The target is a Haloarchaeobius protein annotated as Tat (twin-arginine translocation) pathway signal sequence.

Target sequence: MPQDSSTTRRSVLAGGAAALAGLAGCLGGNQVQKSEPNQDGEGTLGELRWILEETHGMSVTSMTYSDEVVTLEYESQASDRAESRDEIGQVISSYGLIIDSGGPSTRLEAAIADRFESQAEEYHVEATWVDQWRSGEMSDALVAQRVFNTRRFPESATE

Starting minibinder: SIKNDIDYIEFALPLIYVVKRALIKKEGRKHIKGLFTSPLENVSSSLAAMVLKFISKYKNAPPSEKYKVVEKFEKKLEKLLKKLKKKYKAQ

Structure prediction before any mutation:
């Protein structure tokens, strides 16, 4: 009998990787390596990471792709709410371009580190919004509005 | 500054590659402004004008012409980059 059931269990156990970034990285959390775009192929998450780090100067501390979810963690450079919204907008715009060039059309979850006291801690892009975005059913502005509405703030913050 | 213009063009060219690949797969996004204008704050006015003109041409071009618009912009940037690098090296 094959012993592959343990591999399946490892994949299931890796489902909580975003909150447990310090857990051993071999749990199928698929760390994305930065990749400079070229003229061939389809958009990749490696190219997404390149755009965020090289074009926008963001400090990406983790990007993984597991169970059809992109999990992104970055250290914020924002000192106020407007700058934080600009950072989020940069992630949204970069993700949209990668999706258009053939990248995975999946849910993206983002966690923000190195925050000022009242800054949003996390946000996400739903997979169904990504599908509607690709098809043109949902505009850039509406996607951004939906994503901004997913922001979770610390209890002491009001925005 | 010359350095800031060079830095912008060196980021913009790989981004153009992603846009061209996207256009090969589908009719392309109508609105690309945010992708190219985010880092424009410190570039020369002539480069900023070139970028904004490209964005306008891209937005207004029919789908069958968008790839050509992007290629023309790509060539303009490559030519400008070569000139700027010569100037920067001579300083």
């Amino acid at each position: 009998m094959p012993q592959d059931s343990s591999t399946t269990r490892r994949s299931v156990l890796a489902g909580g990787a975003a909150a447990l970034a310090g857990l051993a990285g071999c749990l199928g959390g698929n760390q994305v390596q930065k990749s400079e775009p070229n003229q061939d192929g389809e958009g990749t998450l490696g190219e997404l990471r390149w755009i965020l780090e090289e074009t926008h100067g963001m400090s990406v501390t983790s990007m993984t792709y597991s169970d059809e979810v992109v999990t992104l963690e970055y250290e914020s450079q924002a000192s106020d709410r407007a700058e934080s919204r600009d950072e989020i907008g940069q992630v949204i715009s970069s993700y949209g371009l990668i999706i258009d060039s053939g990248g995975p059309s999946t849910r993206l979850e983002a966690a923000i580190a190195d925050r000022f006291e009242s800054q949003a801690e996390e946000y996400h892009v739903e997979a169904t919004w990504v599908d509607q975005w690709r098809s043109g059913e949902m505009s850039d502005a509406l996607v951004a509005q939906r994503v901004f509405n997913t922001r979770r703030f610390p209890e002491s913050a009001t925005e | 500054s010359i350095k800031n213009d060079i830095d912008y063009i060196e980021f913009a060219l790989p981004l153009i590659y992603v846009v061209k690949r996207a256009l090969i797969k589908k009719e392309g996004r109508k609105h690309i402004k945010g992708l190219f204008t985010s880092p424009l704050e410190n570039v020369s006015s002539s480069l900023a004008a070139m970028v904004l003109k490209f964005i306008s041409k891209y937005k207004n071009a029919p789908p069958s012409e968008k790839y050509k618009v992007v290629e023309k912009f790509e060539k303009k940037l490559e030519k400008l980059l070569k000139k700027l690098k010569k100037k920067y090296k001579a300083q």

All structures and effects on binding here are computed, not measured, and reflect how a structure prediction model judges each interface.

## Variant 1: K25R+K26N

K25R+K26N, compared with the starting design, is predicted to enhance affinity. In the binder's first helix, Arg25 keeps the lysine's salt bridge to target Glu42 and its contacts with Ser101 and Gly102. Binder Lys26 pairs with target Asp100 and hydrogen-bonds to the Arg134 backbone, whereas Asn26 only grazes both. These contacts do not explain the gain, and neither mutation can be credited alone. Both enter the baseline.

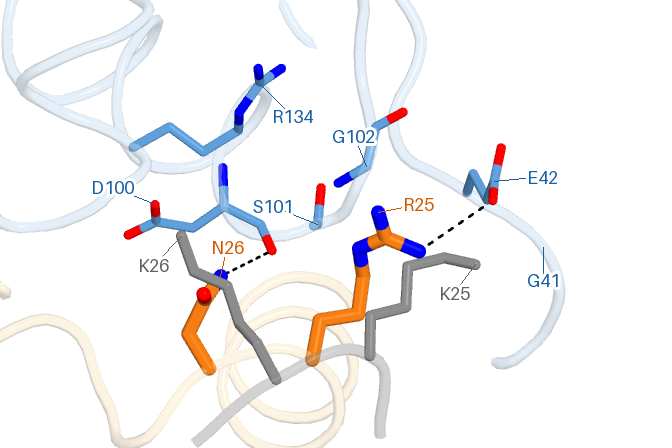
K25R+K26N, with old side chains in gray, new ones in orange, and target residues including Glu42, Asp100 and Arg134 in blue. The close-ups each come from a single predicted structure, whose polar contacts are dashed; the text counts only contacts that most of the models share.

## Variant 2: P14M+N26R

In this binder, P14M+N26R sharply reduces predicted binding. Pro14, in the first helix, rests against target Glu36, Pro37 and Trp50, while binder Asn26 sits near target Asp100 and Arg134. The variant cannot be placed reliably, so its contacts are unknown. Either longer side chain might crowd its site. The baseline stands.

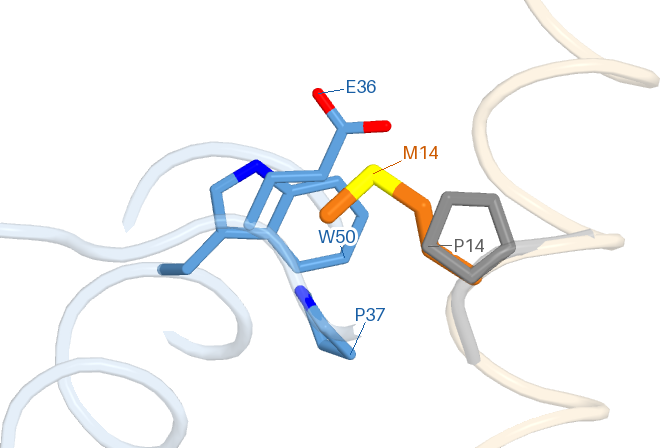
P14M near target Glu36, Pro37 and Trp50, with the variant laid onto the baseline pose.

## Variant 3: V18I+H31N

For the binder carrying V18I+H31N, modelled association is disfavored relative to the baseline. In the first helix, Ile18 keeps valine's contacts with target Pro37 and Leu97 and adds Ile51 and Ile98. In the following loop, His31 touches target Asp140, but Asn31 finds no steady partner. Binder Arg21 also shifts its hydrogen bonding from the backbones of target Asn38 and Gly41 to that of Asp40. Either mutation could be responsible, and neither is kept.

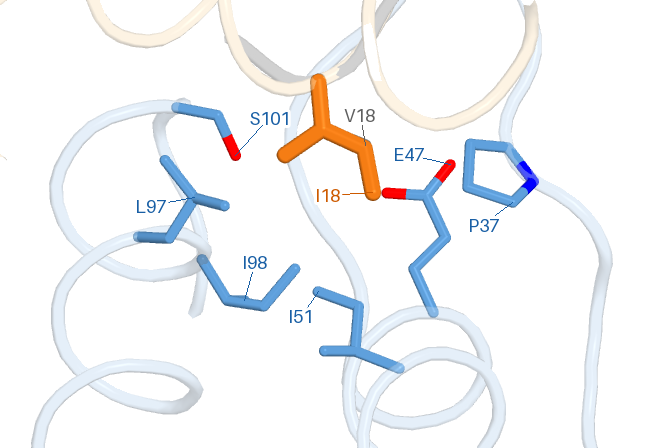
V18I among target Pro37, Ile51, Leu97 and Ile98.

## Variant 4: R25P+N26V

The R25P+N26V variant, modelled with the target, appears to be a much weaker binder. It has no dependable pose to compare with the baseline. Proline cannot reproduce Arg25's salt bridge to target Glu42, and both proline and the beta-branched valine are poor helix formers, so the first helix may suffer too. Both are dropped.

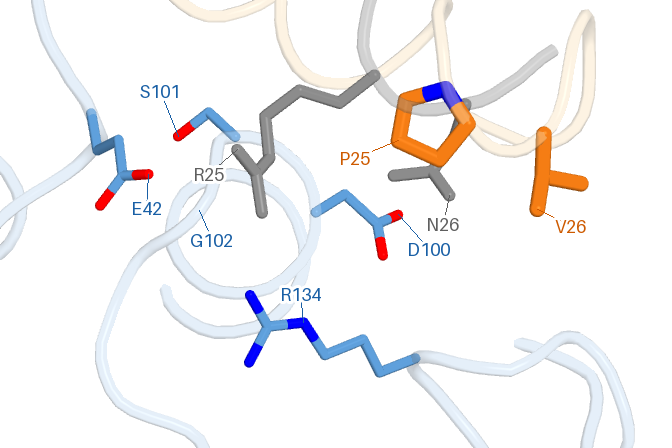
R25P+N26V near target Glu42, Asp100, Ser101 and Arg134.

## Variant 5: R21E

With R21E, the binder is expected to bind far less tightly. Arg21, on the first helix, forms a salt bridge with target Glu47 and hydrogen-bonds to the backbones of Asn38 and Gly41. The variant's placement is uncertain, but a glutamate side chain cannot donate those bonds and would probably repel Glu47. Arg21 stays.

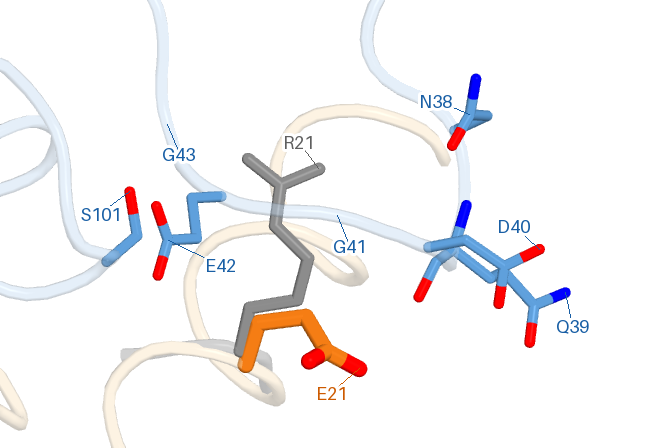
R21E beside target Asn38 through Gly43 and Ser101, with the variant laid onto the baseline pose.

## Variant 6: F11K

F11K is predicted to enhance affinity greatly over the baseline. Phe11, on the first helix, lies against target Trp50 and Thr55, while Lys11 instead forms a salt bridge with target Glu54. Charge pairing seems to suit this spot better than aromatic packing, even though binder Arg29 loses its contact with target Gly96 and its salt bridge to Asp100. F11K joins the baseline.

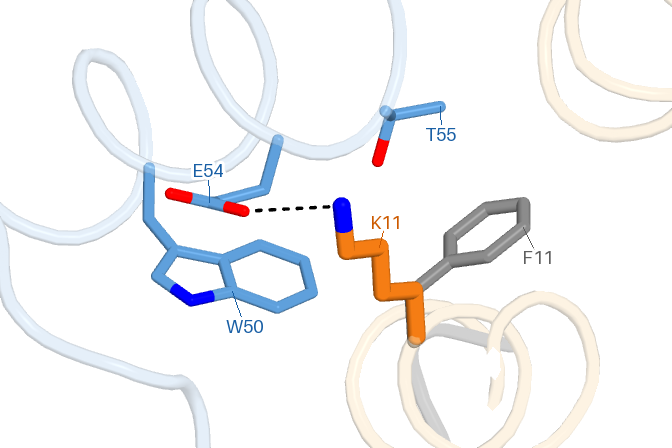
F11K beside target Trp50, Glu54 and Thr55.

## Variant 7: R25L

In this binder, R25L greatly reduces computed binding. In the current baseline, Arg25 leans on target Ser101 and Gly102 and lies close to the like charge of target Arg134. Leucine would remove that repulsion, yet the model finds no convincing arrangement for the complex. A long, basic side chain may be preferred near target Glu42 and Asp100. Arg25 is retained.

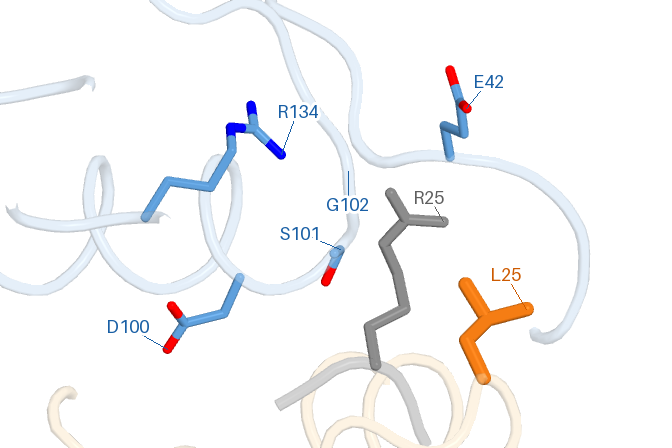
R25L near target Glu42, Ser101, Gly102 and Arg134.

## Variant 8: N26H

For the binder carrying N26H, predicted association is on par with the baseline. Asn26 now touches target Asp100 and hydrogen-bonds to its backbone. His26 keeps the contact without the bond, suggesting that this bond is dispensable in the present baseline. With no clear gain, Asn26 remains.

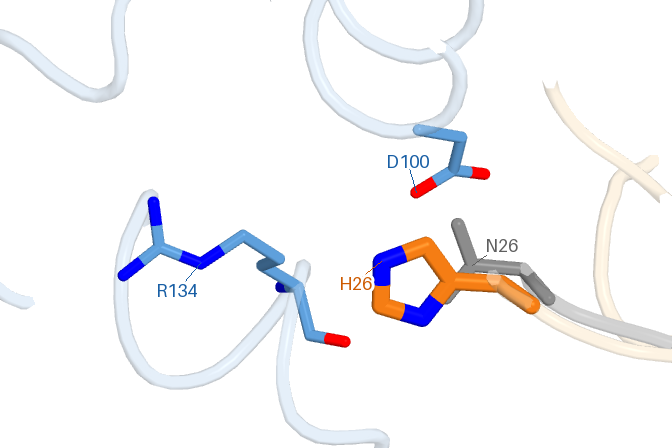
N26H beside target Asp100 and Arg134.

## Variant 9: K30V

Modelled in complex, the K30V variant looks like a much stronger binder. Loop residue Lys30 contacts target Asp100 and forms a salt bridge with Asp140, whereas Val30 only brushes Leu97 and Asp100. The benefit may be indirect, with a smaller side chain letting its neighbors settle. Binder Asn26 gains a hydrogen bond and packing with target Arg134, binder His31 bonds to the backbone of target Trp133, and binder Arg25 no longer sits close to Arg134's positive charge. K30V is carried forward.

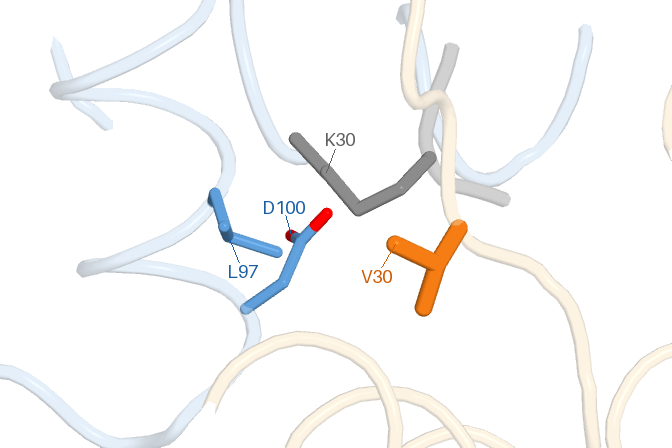
K30V near target Leu97 and Asp100, with the previous binder laid onto the new pose.

## Variant 10: V30Y

With V30Y, the binder is expected to bind much less tightly. Tyr30 makes more direct contact than valine, pressing against target Leu97 and Asp100 and hydrogen-bonding to the Ser93 and Leu97 backbones. However, the bonds from binder Asn26 to target Arg134 and from binder His31 to the target Trp133 backbone disappear. This supports the idea that bulk at position 30 costs its neighbors more than it contributes. Val30 stays.

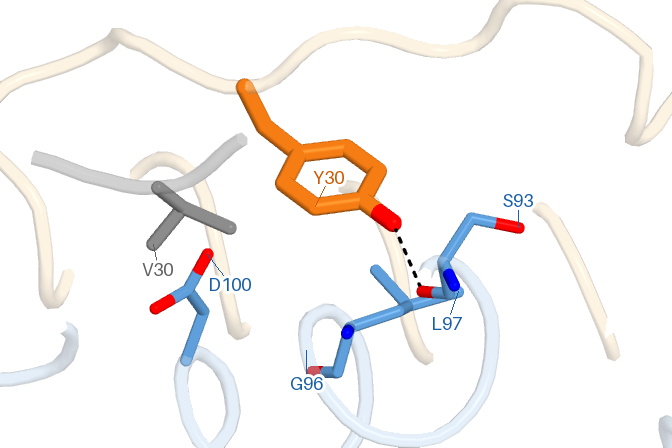
V30Y beside target Ser93, Gly96, Leu97 and Asp100.

## Variant 11: N26Y

N26Y, compared with the baseline, is predicted to reduce affinity sharply. Tyr26 still touches target Asp100 and Arg134 but lacks asparagine's hydrogen bonds to them. Target Asp140 also loses its salt bridge with binder Lys33 while gaining a hydrogen bond with binder His31. Since histidine is tolerated in an earlier baseline without the Asp100 bond, tyrosine's bulk or the other lost interactions are likelier causes. Asn26 is kept.

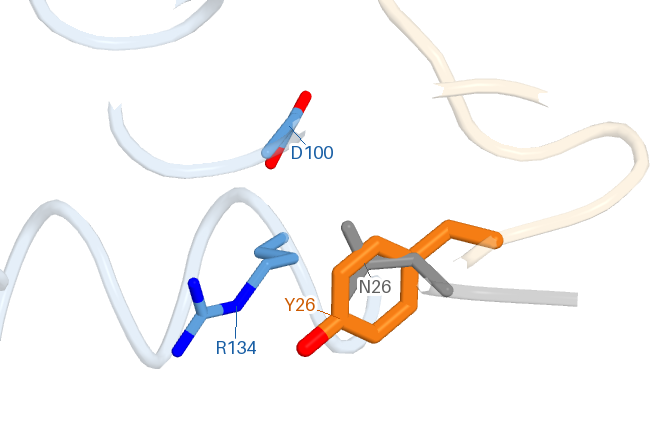
N26Y beside target Asp100 and Arg134.

## Variant 12: P14R

In this binder, P14R leaves predicted binding about the same. Arg14 preserves proline's contacts with target Pro37 and Trp50, forms a salt bridge with Glu36 and hydrogen-bonds to the Pro37 backbone. Binder Lys11 also gains contact with target Trp50 and a bond to the Glu54 backbone. The cost of ordering and desolvating a flexible, charged side chain may offset these additions. The baseline keeps Pro14.

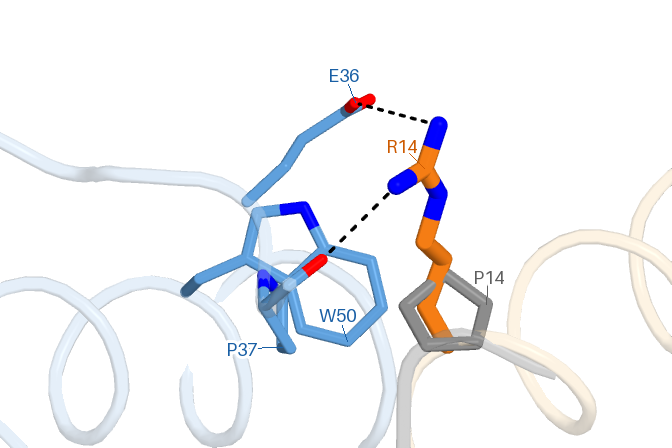
P14R beside target Glu36, Pro37 and Trp50.

## Variant 13: K11Y+V18Y

For the binder carrying K11Y+V18Y, computed association is strongly disfavored relative to the baseline. No trustworthy pose emerges. Tyr11 cannot replace lysine's salt bridge to target Glu54, and Tyr18 may be too large for valine's place against target Pro37 and Leu97. The two effects cannot be separated, and neither mutation is kept.

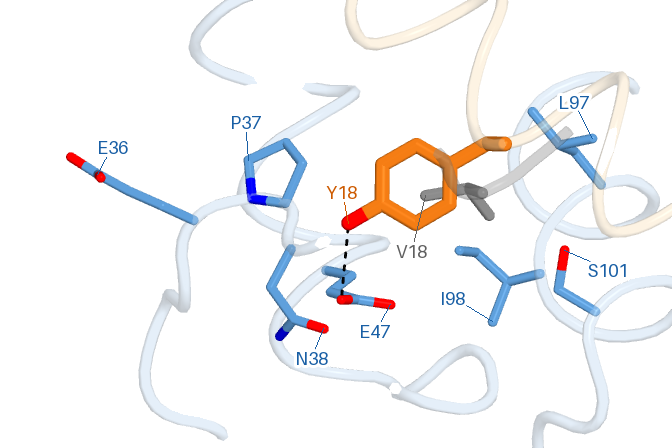
V18Y among target Pro37, Glu47, Leu97 and Ile98.

## Variant 14: R29W

The R29W variant, modelled with the target, seems a weaker binder. Loop residue Arg29 only skims target Arg134, and Trp29 makes similarly faint contact with Asp100 and Arg134. Binder Asn26 meanwhile loses its packing against Arg134, so the large ring may disturb a neighbor while adding little of its own. Arg29 remains.

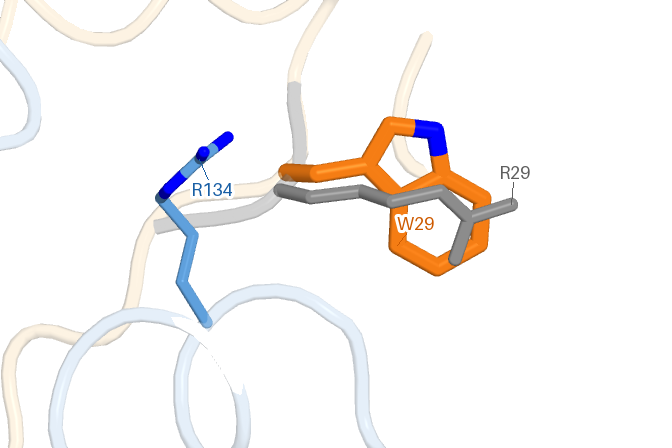
R29W near target Arg134.

## Variant 15: H31F

With H31F, the binder is expected to bind less tightly. In the loop, His31 lies against target Trp133 and hydrogen-bonds to both its backbone and its side chain. Phe31 preserves the packing, but its ring cannot make those bonds, which probably explains the loss. His31 is retained.

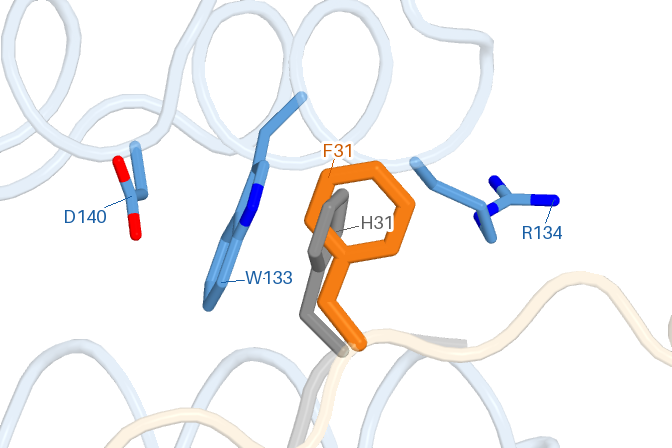
H31F near target Trp133, Arg134 and Asp140.

## Final design

The best design in the series carries F11K+K25R+K26N+K30V. It is predicted to bind far better than the start, with a confidently modelled interface.

Final sequence: SIKNDIDYIEKALPLIYVVKRALIRNEGRVHIKGLFTSPLENVSSSLAAMVLKFISKYKNAPPSEKYKVVEKFEKKLEKLLKKLKKKYKAQ

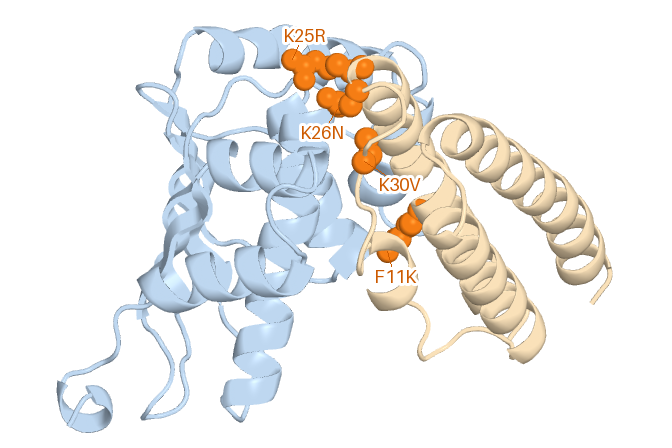
The final complex, with the target in pale blue, the binder in pale orange and the side chains from F11K+K25R+K26N+K30V as orange spheres.

## What this target wants

The predictions favor a first helix with basic side chains facing the acidic target: Lys11 at target Glu54, Arg21 at target Glu47 and the nearby loop backbone, and Arg25 over target Ser101 and Gly102. Between them, binder Leu15, Val18 and Val19 cover a hydrophobic patch formed by target Pro37, Ile51 and Leu97, though none is tested alone. Binder position 14 accepts proline or arginine.

Where the helix gives way to the loop, the predictions favor a compact polar residue at 26 for target Asp100 and Arg134, a small residue such as valine at 30, and a hydrogen-bonding histidine at 31 for target Trp133. They disfavor an acidic residue at 21, leucine at 25, large aromatics at 26, 29 and 30, and a nonpolar ring at 31. Extra contacts at one position are best avoided when they cost its neighbors their hydrogen bonds.